# Substitutions in an antibody Fv against a Microvirga DUF6894 domain-containing protein

Target sequence: MRYYFHLVSDQTQFLDHTGLDIPDLATAKDEVQNTLAQLRRTMDDVEDWAGWRLEVVSSEGSLLCSVSLMATVH

Starting Fv: VH: EVQLVESGGGLVQPGGSLRLSCAASGFDIIILHMHWVRQAPGKGLEWVGALHLIGSPYYNSNLKSRFTISRDTSKNTVYLQMNSLRAEDTAVYYCAREIVIEEGKLKEYWGQGTLVTVSS VL: DIQMTQSPSSLSASVGDRVTITCRASESIDSDLSWYQQKPGKAPKLLIYNANILASGVPSRFSGSGSGTDFTLTISSLQPEDFATYYCKQHYKSPYTFGQGTKVEIK

A model of the two together, with the target as the first chain:
Amino acid sequence: MRYYFHLVSDQTQFLDHTGLDIPDLATAKDEVQNTLAQLRRTMDDVEDWAGWRLEVVSSEGSLLCSVSLMATVH
Amino acid sequence: EVQLVESGGGLVQPGGSLRLSCAASGFDIIILHMHWVRQAPGKGLEWVGALHLIGSPYYNSNLKSRFTISRDTSKNTVYLQMNSLRAEDTAVYYCAREIVIEEGKLKEYWGQGTLVTVSS
Amino acid sequence: DIQMTQSPSSLSASVGDRVTITCRASESIDSDLSWYQQKPGKAPKLLIYNANILASGVPSRFSGSGSGTDFTLTISSLQPEDFATYYCKQHYKSPYTFGQGTKVEIK
């Protein structure tokens, strides 16, 4: 299926106009977690990313999941 | 301050290979699509390809068999690997950050370009 | 691929003139068209995003209009710093494509 990956906050949005063909939502969520793990390793000040999230959206425009960059460790 | 600096251009023989770099500062490249655009001398602009924020590249269909876009997030750098170079690949190569809205303002950033010359 | 055709390819104009440049897409691109200005030896600069939205710092004498296949860039009163080459670009679908450019020269 084709999924779209938007990086958004209340003030800024980076919309994915291209999307990626990925087998299922579970795999798409894994790609999001891998991307966020890489981003967290390179961040100098994690507080600058408060309120940011990576959204997975279907080809029909439905929000399928949203993962905060500042997700709680618990 | 956002800056993009291309490097790696130069003179290369037909059939040769060259890797261009785009070093970014002032933002983390993993969060945005990064684009390559080229311009042959005296000619117009041509989109080469981009790297999706999830890390998957996508290309101008005529170039994808010979060109590869990648990144090294630890160096905040995007690469354009060019193989089997031809005379028509002679151009200035620009990297550009995807257009975003920051505080209600449209922002865009381009590097200065790096010249690639393919000549025997 | 979506072909972008600009008219005219070049024009000569005087300071104060109203200048109009058109761009036609080979298929509908909704409003997913941007306009760029480029001066010799410089990277392109974004003027207009999504057909009619001015980029940050762009003077109000620049405006854009259109949707579907036919788009227009207008400079209401040409200034000395506006002599440059102008490009349209579609970002409706990959591969993204530019028009061939319009060179605006001093008369």

Numbering is sequential along each chain rather than by an antibody scheme. All structures and binding outcomes here are computed, and none has been measured.

The target site combines hydrophobic strand residues (F5, L7, F14, L20), a helical face (T35, Q38, L39) and a polar loop (D16, H17, T18). In the starting design, heavy-chain CDR-H1 lies against the helix and F14, CDR-H2 covers F5, D16 and L20, and CDR-H3 meets the strand from T12 to F14.

## Light-chain Y96F

This mutant ranks level with the starting design, which remains the current lead. The tyrosine only grazes target H17 and T18, and phenylalanine grazes T18 alone, so the hydroxyl seems to contribute little in this background.

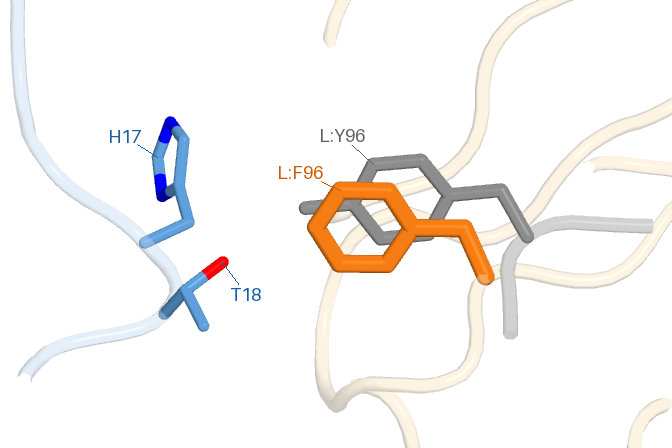
Light-chain Y96F beside target H17 and T18, with the old side chain gray, the new one orange and target residues blue. Throughout, dashed lines are the polar contacts of just the one model drawn; only those that persist from model to model count as bonds in the text.

## Heavy-chain I30N and H33N

The double mutant is a better predicted binder and becomes the current lead. Heavy-chain position 30 gives up its packing against target T35, Q38 and L39. Position 33 trades packing on target F14 and D16 for a hydrogen bond to D16, and heavy-chain E98 gains one to target H17. These polar gains may outweigh the lost packing, but this comparison cannot separate the two substitutions.

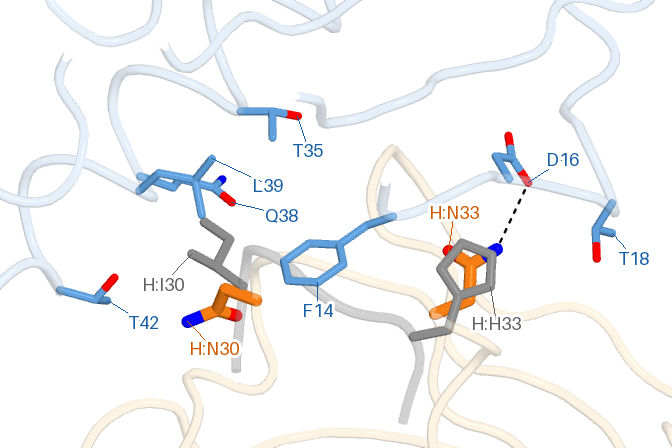
Heavy-chain I30N and H33N with target F14, D16, T35, Q38 and L39.

## Heavy-chain I101F

Predicted binding is essentially unchanged by I101F, so isoleucine stays. Both residues lie against target Q13 and L15 and form a backbone-to-backbone hydrogen bond with Q13. The ring finds no new partner.

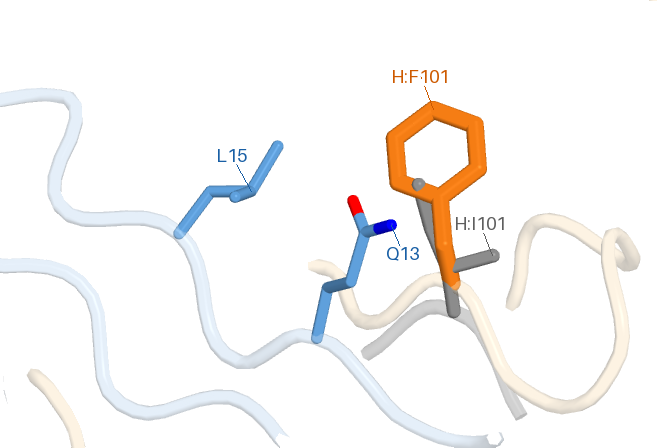
Heavy-chain I101F with target Q13 and L15.

## Heavy-chain L53Y

L53Y is expected to enhance affinity and is carried forward. Leucine only brushes target F5, L7, T35 and L54, whereas tyrosine packs against F5 and hydrogen-bonds to its backbone. A longer side chain with a polar tip apparently suits this patch. Nearby, heavy-chain H52 gains packing on target F5 and G19, and Y58 bonds to the target D21 backbone, although heavy-chain E98 loses its bond to target H17.

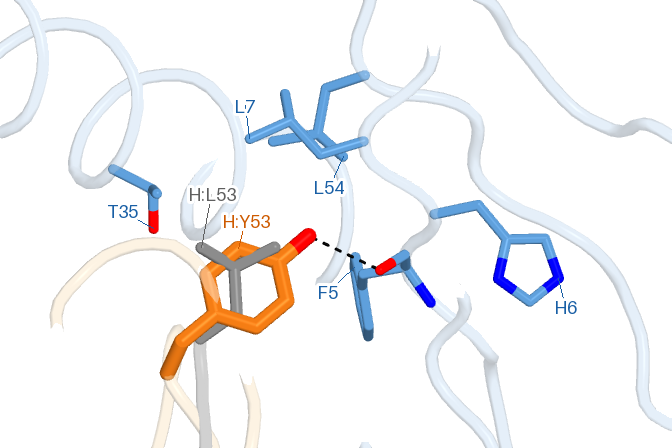
Heavy-chain L53Y with target F5, L7, T35 and L54.

## Heavy-chain G55L

This mutant comes out far behind in the prediction and is dropped. Glycine scarcely meets target L20, while leucine packs against L20 and E31. However, heavy-chain Y58 loses its contacts with target L20 and D21. The loop may need glycine's small size or backbone freedom more than it needs extra packing.

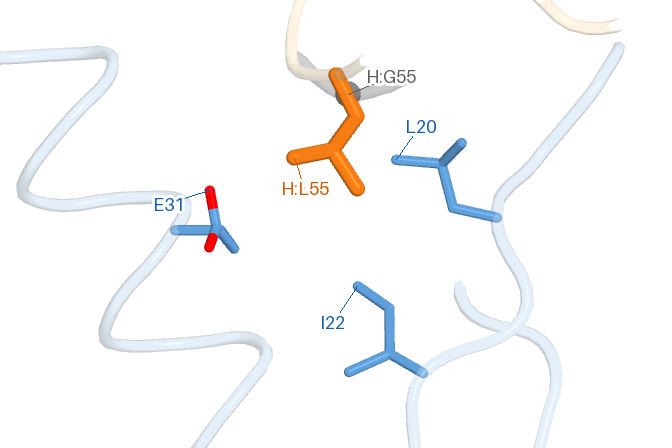
Heavy-chain G55L with target L20, I22 and E31.

## Heavy-chain Y58D

Y58D is computed to be about neutral, and the current lead stands. Tyrosine covers target T18, G19 and L20 and bonds to the D21 backbone, while aspartate merely skims R2. The contacts do not explain why this loss costs so little.

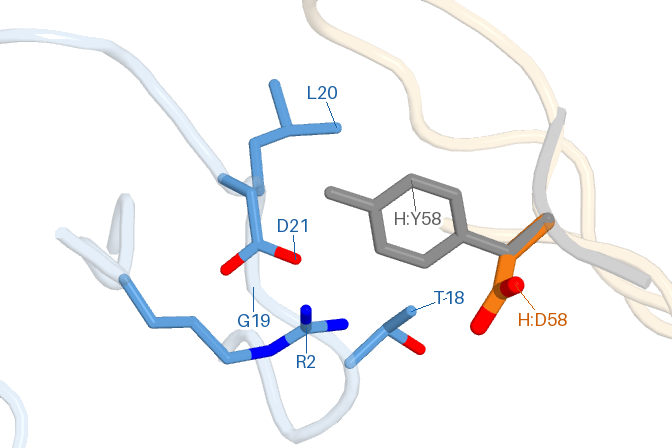
Heavy-chain Y58D with target R2 and T18 through D21.

## Heavy-chain Y58W

Tryptophan at the same position ranks lower, so tyrosine is retained. The new ring makes no lasting contact with the target. Since aspartate sheds the same tyrosine contacts without penalty, difficulty accommodating the bulky indole is a likelier cause than those losses alone.

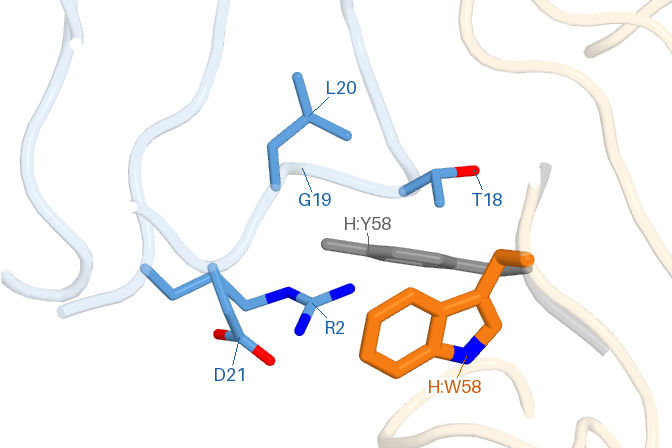
Heavy-chain Y58W with target R2 and T18 through D21.

## Heavy-chain N33H

Restoring histidine gives a poorer predicted binder, and asparagine stays. Histidine keeps the hydrogen bond to target D16 and adds packing there, but neighboring contacts shift: heavy-chain H52 leaves target T18, and Y58 switches its hydrogen bond from target D21 to T18. This reversion isolates position 33 and suggests that the smaller amide fits the polar loop better.

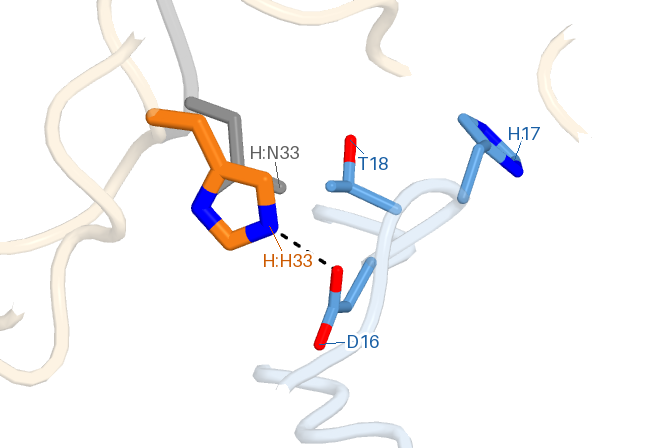
Heavy-chain N33H with target D16, H17 and T18.

## Heavy-chain I54V

I54V comes out ahead in the prediction, making this mutant the current lead. Valine keeps isoleucine's contacts with target L20 and T35 but gives up F5 and L54. Meanwhile, heavy-chain N30 and Y53 gain backbone hydrogen bonds to target Q38, and heavy-chain N33 gains a bond to target T18 as E98 loses one. Trimming one carbon may let the loops settle more favorably against the target.

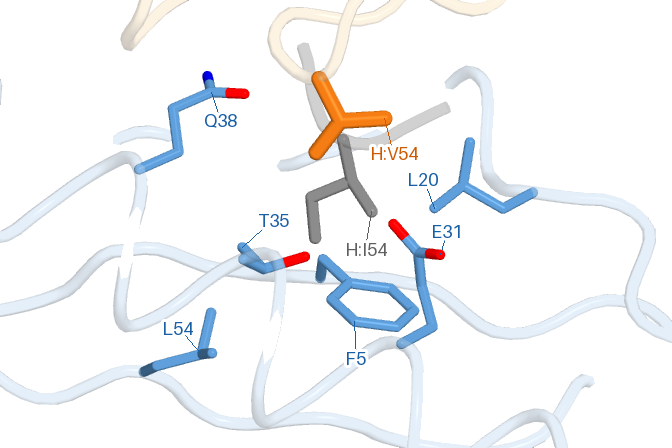
Heavy-chain I54V with target F5, L20, T35, Q38 and L54.

## Heavy-chain I101Y

This substitution is expected to reduce affinity and is not kept. Isoleucine packs against target Q13 and pairs with its backbone, whereas tyrosine hardly reaches it. The recently gained bonds to target Q38 and T18 also disappear. Phenylalanine is tolerated in an earlier background, so the hydroxyl may be more troublesome than the ring.

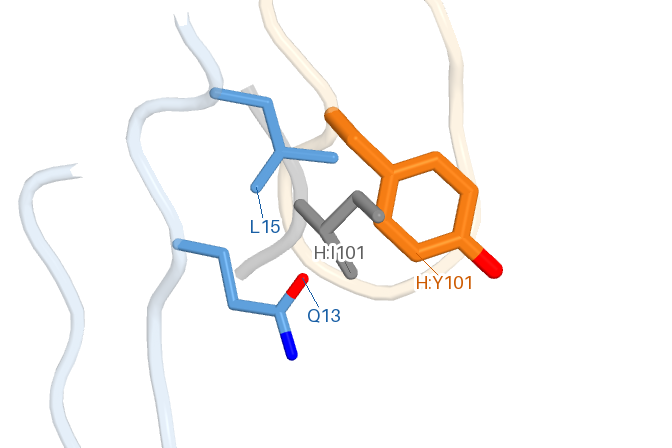
Heavy-chain I101Y with target Q13 and L15.

## Heavy-chain S56D and light-chain H91Y

The pair ranks far lower than the current lead and is set aside. Light-chain Y91 turns a glancing contact with target H17 into packing, while heavy-chain position 56 stays at the fringe of target L20. Heavy-chain N30 and N33 lose their bonds to target Q38 and T18, respectively. A new charge beside hydrophobic L20 could be costly, although neither substitution is tested alone.

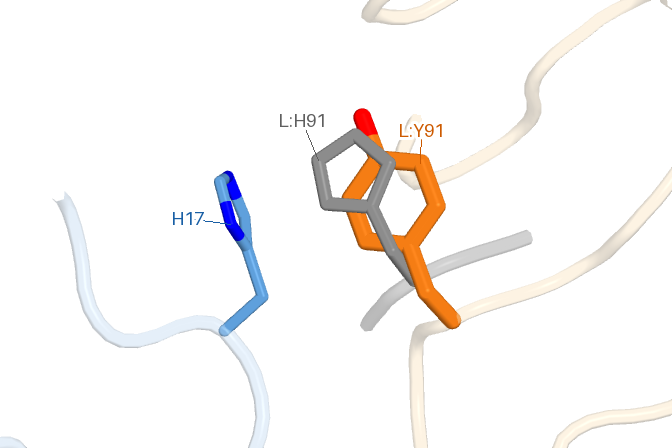
Light-chain H91Y with target H17.

## Heavy-chain E103L

E103L is computed to be unfavorable, so glutamate remains. Leucine preserves the backbone pairing with target Q11 and adds packing against it, which leaves the result unexplained by contacts. This position may simply prefer a polar side chain.

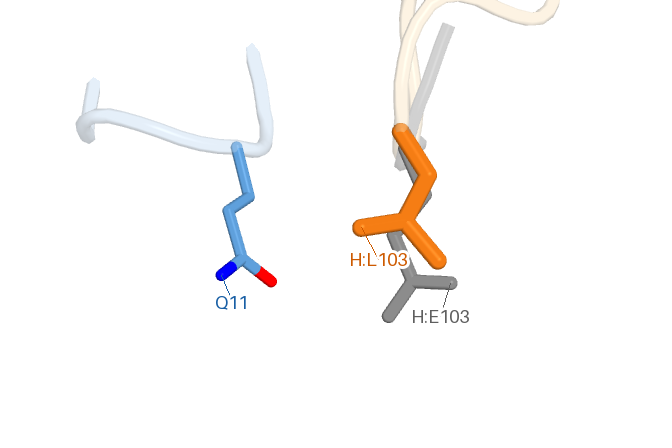
Heavy-chain E103L with target Q11.

## Heavy-chain N33H and I101Q

Together these give a much poorer predicted binder, and neither is adopted. Heavy-chain H33 bonds to target D16 but lacks asparagine's bond to T18. Heavy-chain Q101 loses both the packing and the backbone pairing with target Q13, and the bonds to target Q38 also vanish. N33H alone already ranks lower in an earlier background, so the share due to I101Q is uncertain.

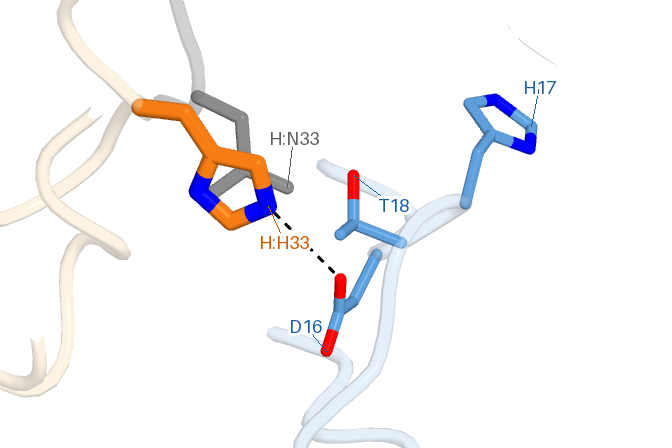
Heavy-chain N33H beside target D16, H17 and T18.

## Heavy-chain L32Y and Y58M

This mutant falls far behind in the prediction, leaving the current lead in place. Leucine at heavy-chain position 32 rests on target F14, but tyrosine only grazes it. Methionine at 58 keeps target T18 while losing L20 and D21, and hydrogen bonds to Q38 and T18 are lost elsewhere. Either substitution, or both, could be responsible.

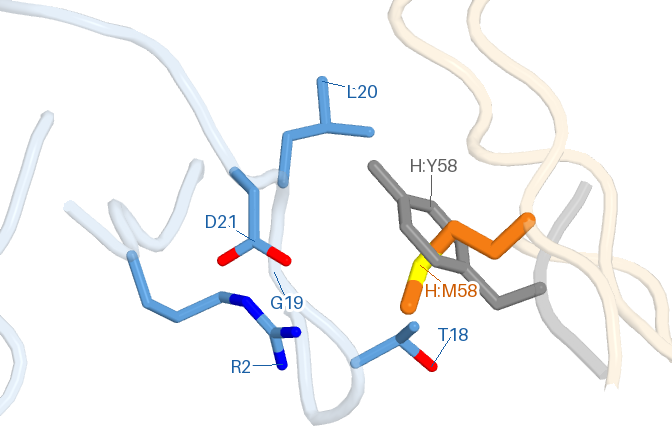
Heavy-chain Y58M with target R2 and T18 through D21.

## Light-chain H91Y and S94L

The combination is computed to be favorable and becomes the current lead. Two marginal contacts turn into packing: light-chain Y91 against target H17, and light-chain L94 against target R2. The larger side chains plausibly fill gaps, offsetting the loss of heavy-chain Y58 packing on target T18 and of a bond from heavy-chain E98 to target H17. H91Y thus occurs in both a favorable and an unfavorable pair, which casts suspicion on heavy-chain S56D without showing that H91Y helps alone.

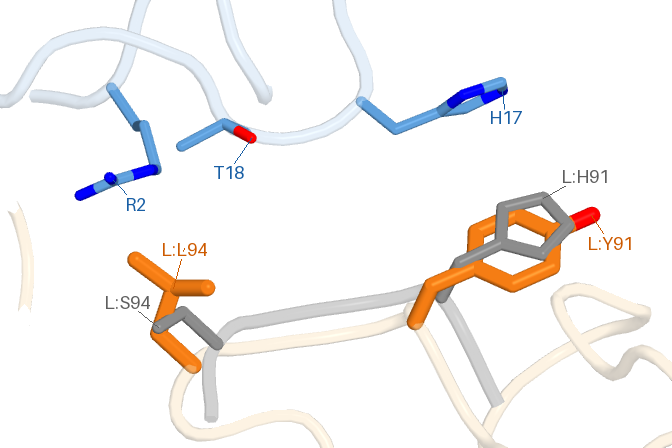
Light-chain H91Y and S94L with target R2, H17 and T18.

## The final design

The overall best design carries heavy-chain I30N, H33N, L53Y and I54V with light-chain H91Y and S94L. It is a far better predicted binder than the starting Fv, and its interface is modelled with confidence.

Final Fv: VH: EVQLVESGGGLVQPGGSLRLSCAASGFDINILNMHWVRQAPGKGLEWVGALHYVGSPYYNSNLKSRFTISRDTSKNTVYLQMNSLRAEDTAVYYCAREIVIEEGKLKEYWGQGTLVTVSS VL: DIQMTQSPSSLSASVGDRVTITCRASESIDSDLSWYQQKPGKAPKLLIYNANILASGVPSRFSGSGSGTDFTLTISSLQPEDFATYYCKQYYKLPYTFGQGTKVEIK

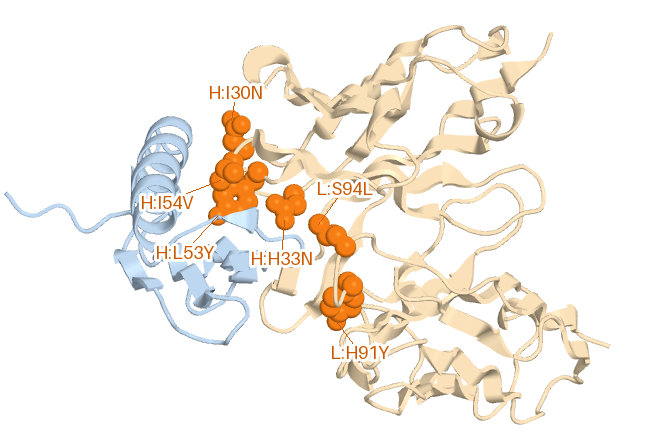
The whole final complex, with the target pale blue, the binder pale orange and side chains that differ from the start as orange spheres.

## What this target wants from a binder

At the hydrophobic patch and helix, the predictions favor tyrosine at heavy-chain 53, bonding to the target F5 backbone, followed by a compact valine at 54 and glycine at 55. This arrangement accompanies hydrogen bonds from the backbones of heavy-chain N30 and Y53 to target Q38. Aliphatic heavy-chain I31, L32 and V100 cover target F14.

At the polar loop, they favor a small amide at heavy-chain 33, bridging target D16 and T18. Heavy-chain H52 and E98 and light-chain Y49 and Y96 supply further hydrogen bonds, while light-chain Y91 and L94, favored as a pair, pack against target H17 and R2. CDR-H3 pairs with the target backbone at Q13 and Q11, and ranks best with a nonpolar residue at 101 and glutamate rather than leucine at 103.

In the heavy chain, the predictions argue against histidine at 33, leucine at 55, tryptophan at 58 and tyrosine at 101. S56D, I101Q, L32Y and Y58M are suspect, though seen only in pairs. Overall, the predictions favor packing that preserves the surrounding hydrogen bonds, and added bulk alone is no guarantee of a higher rank.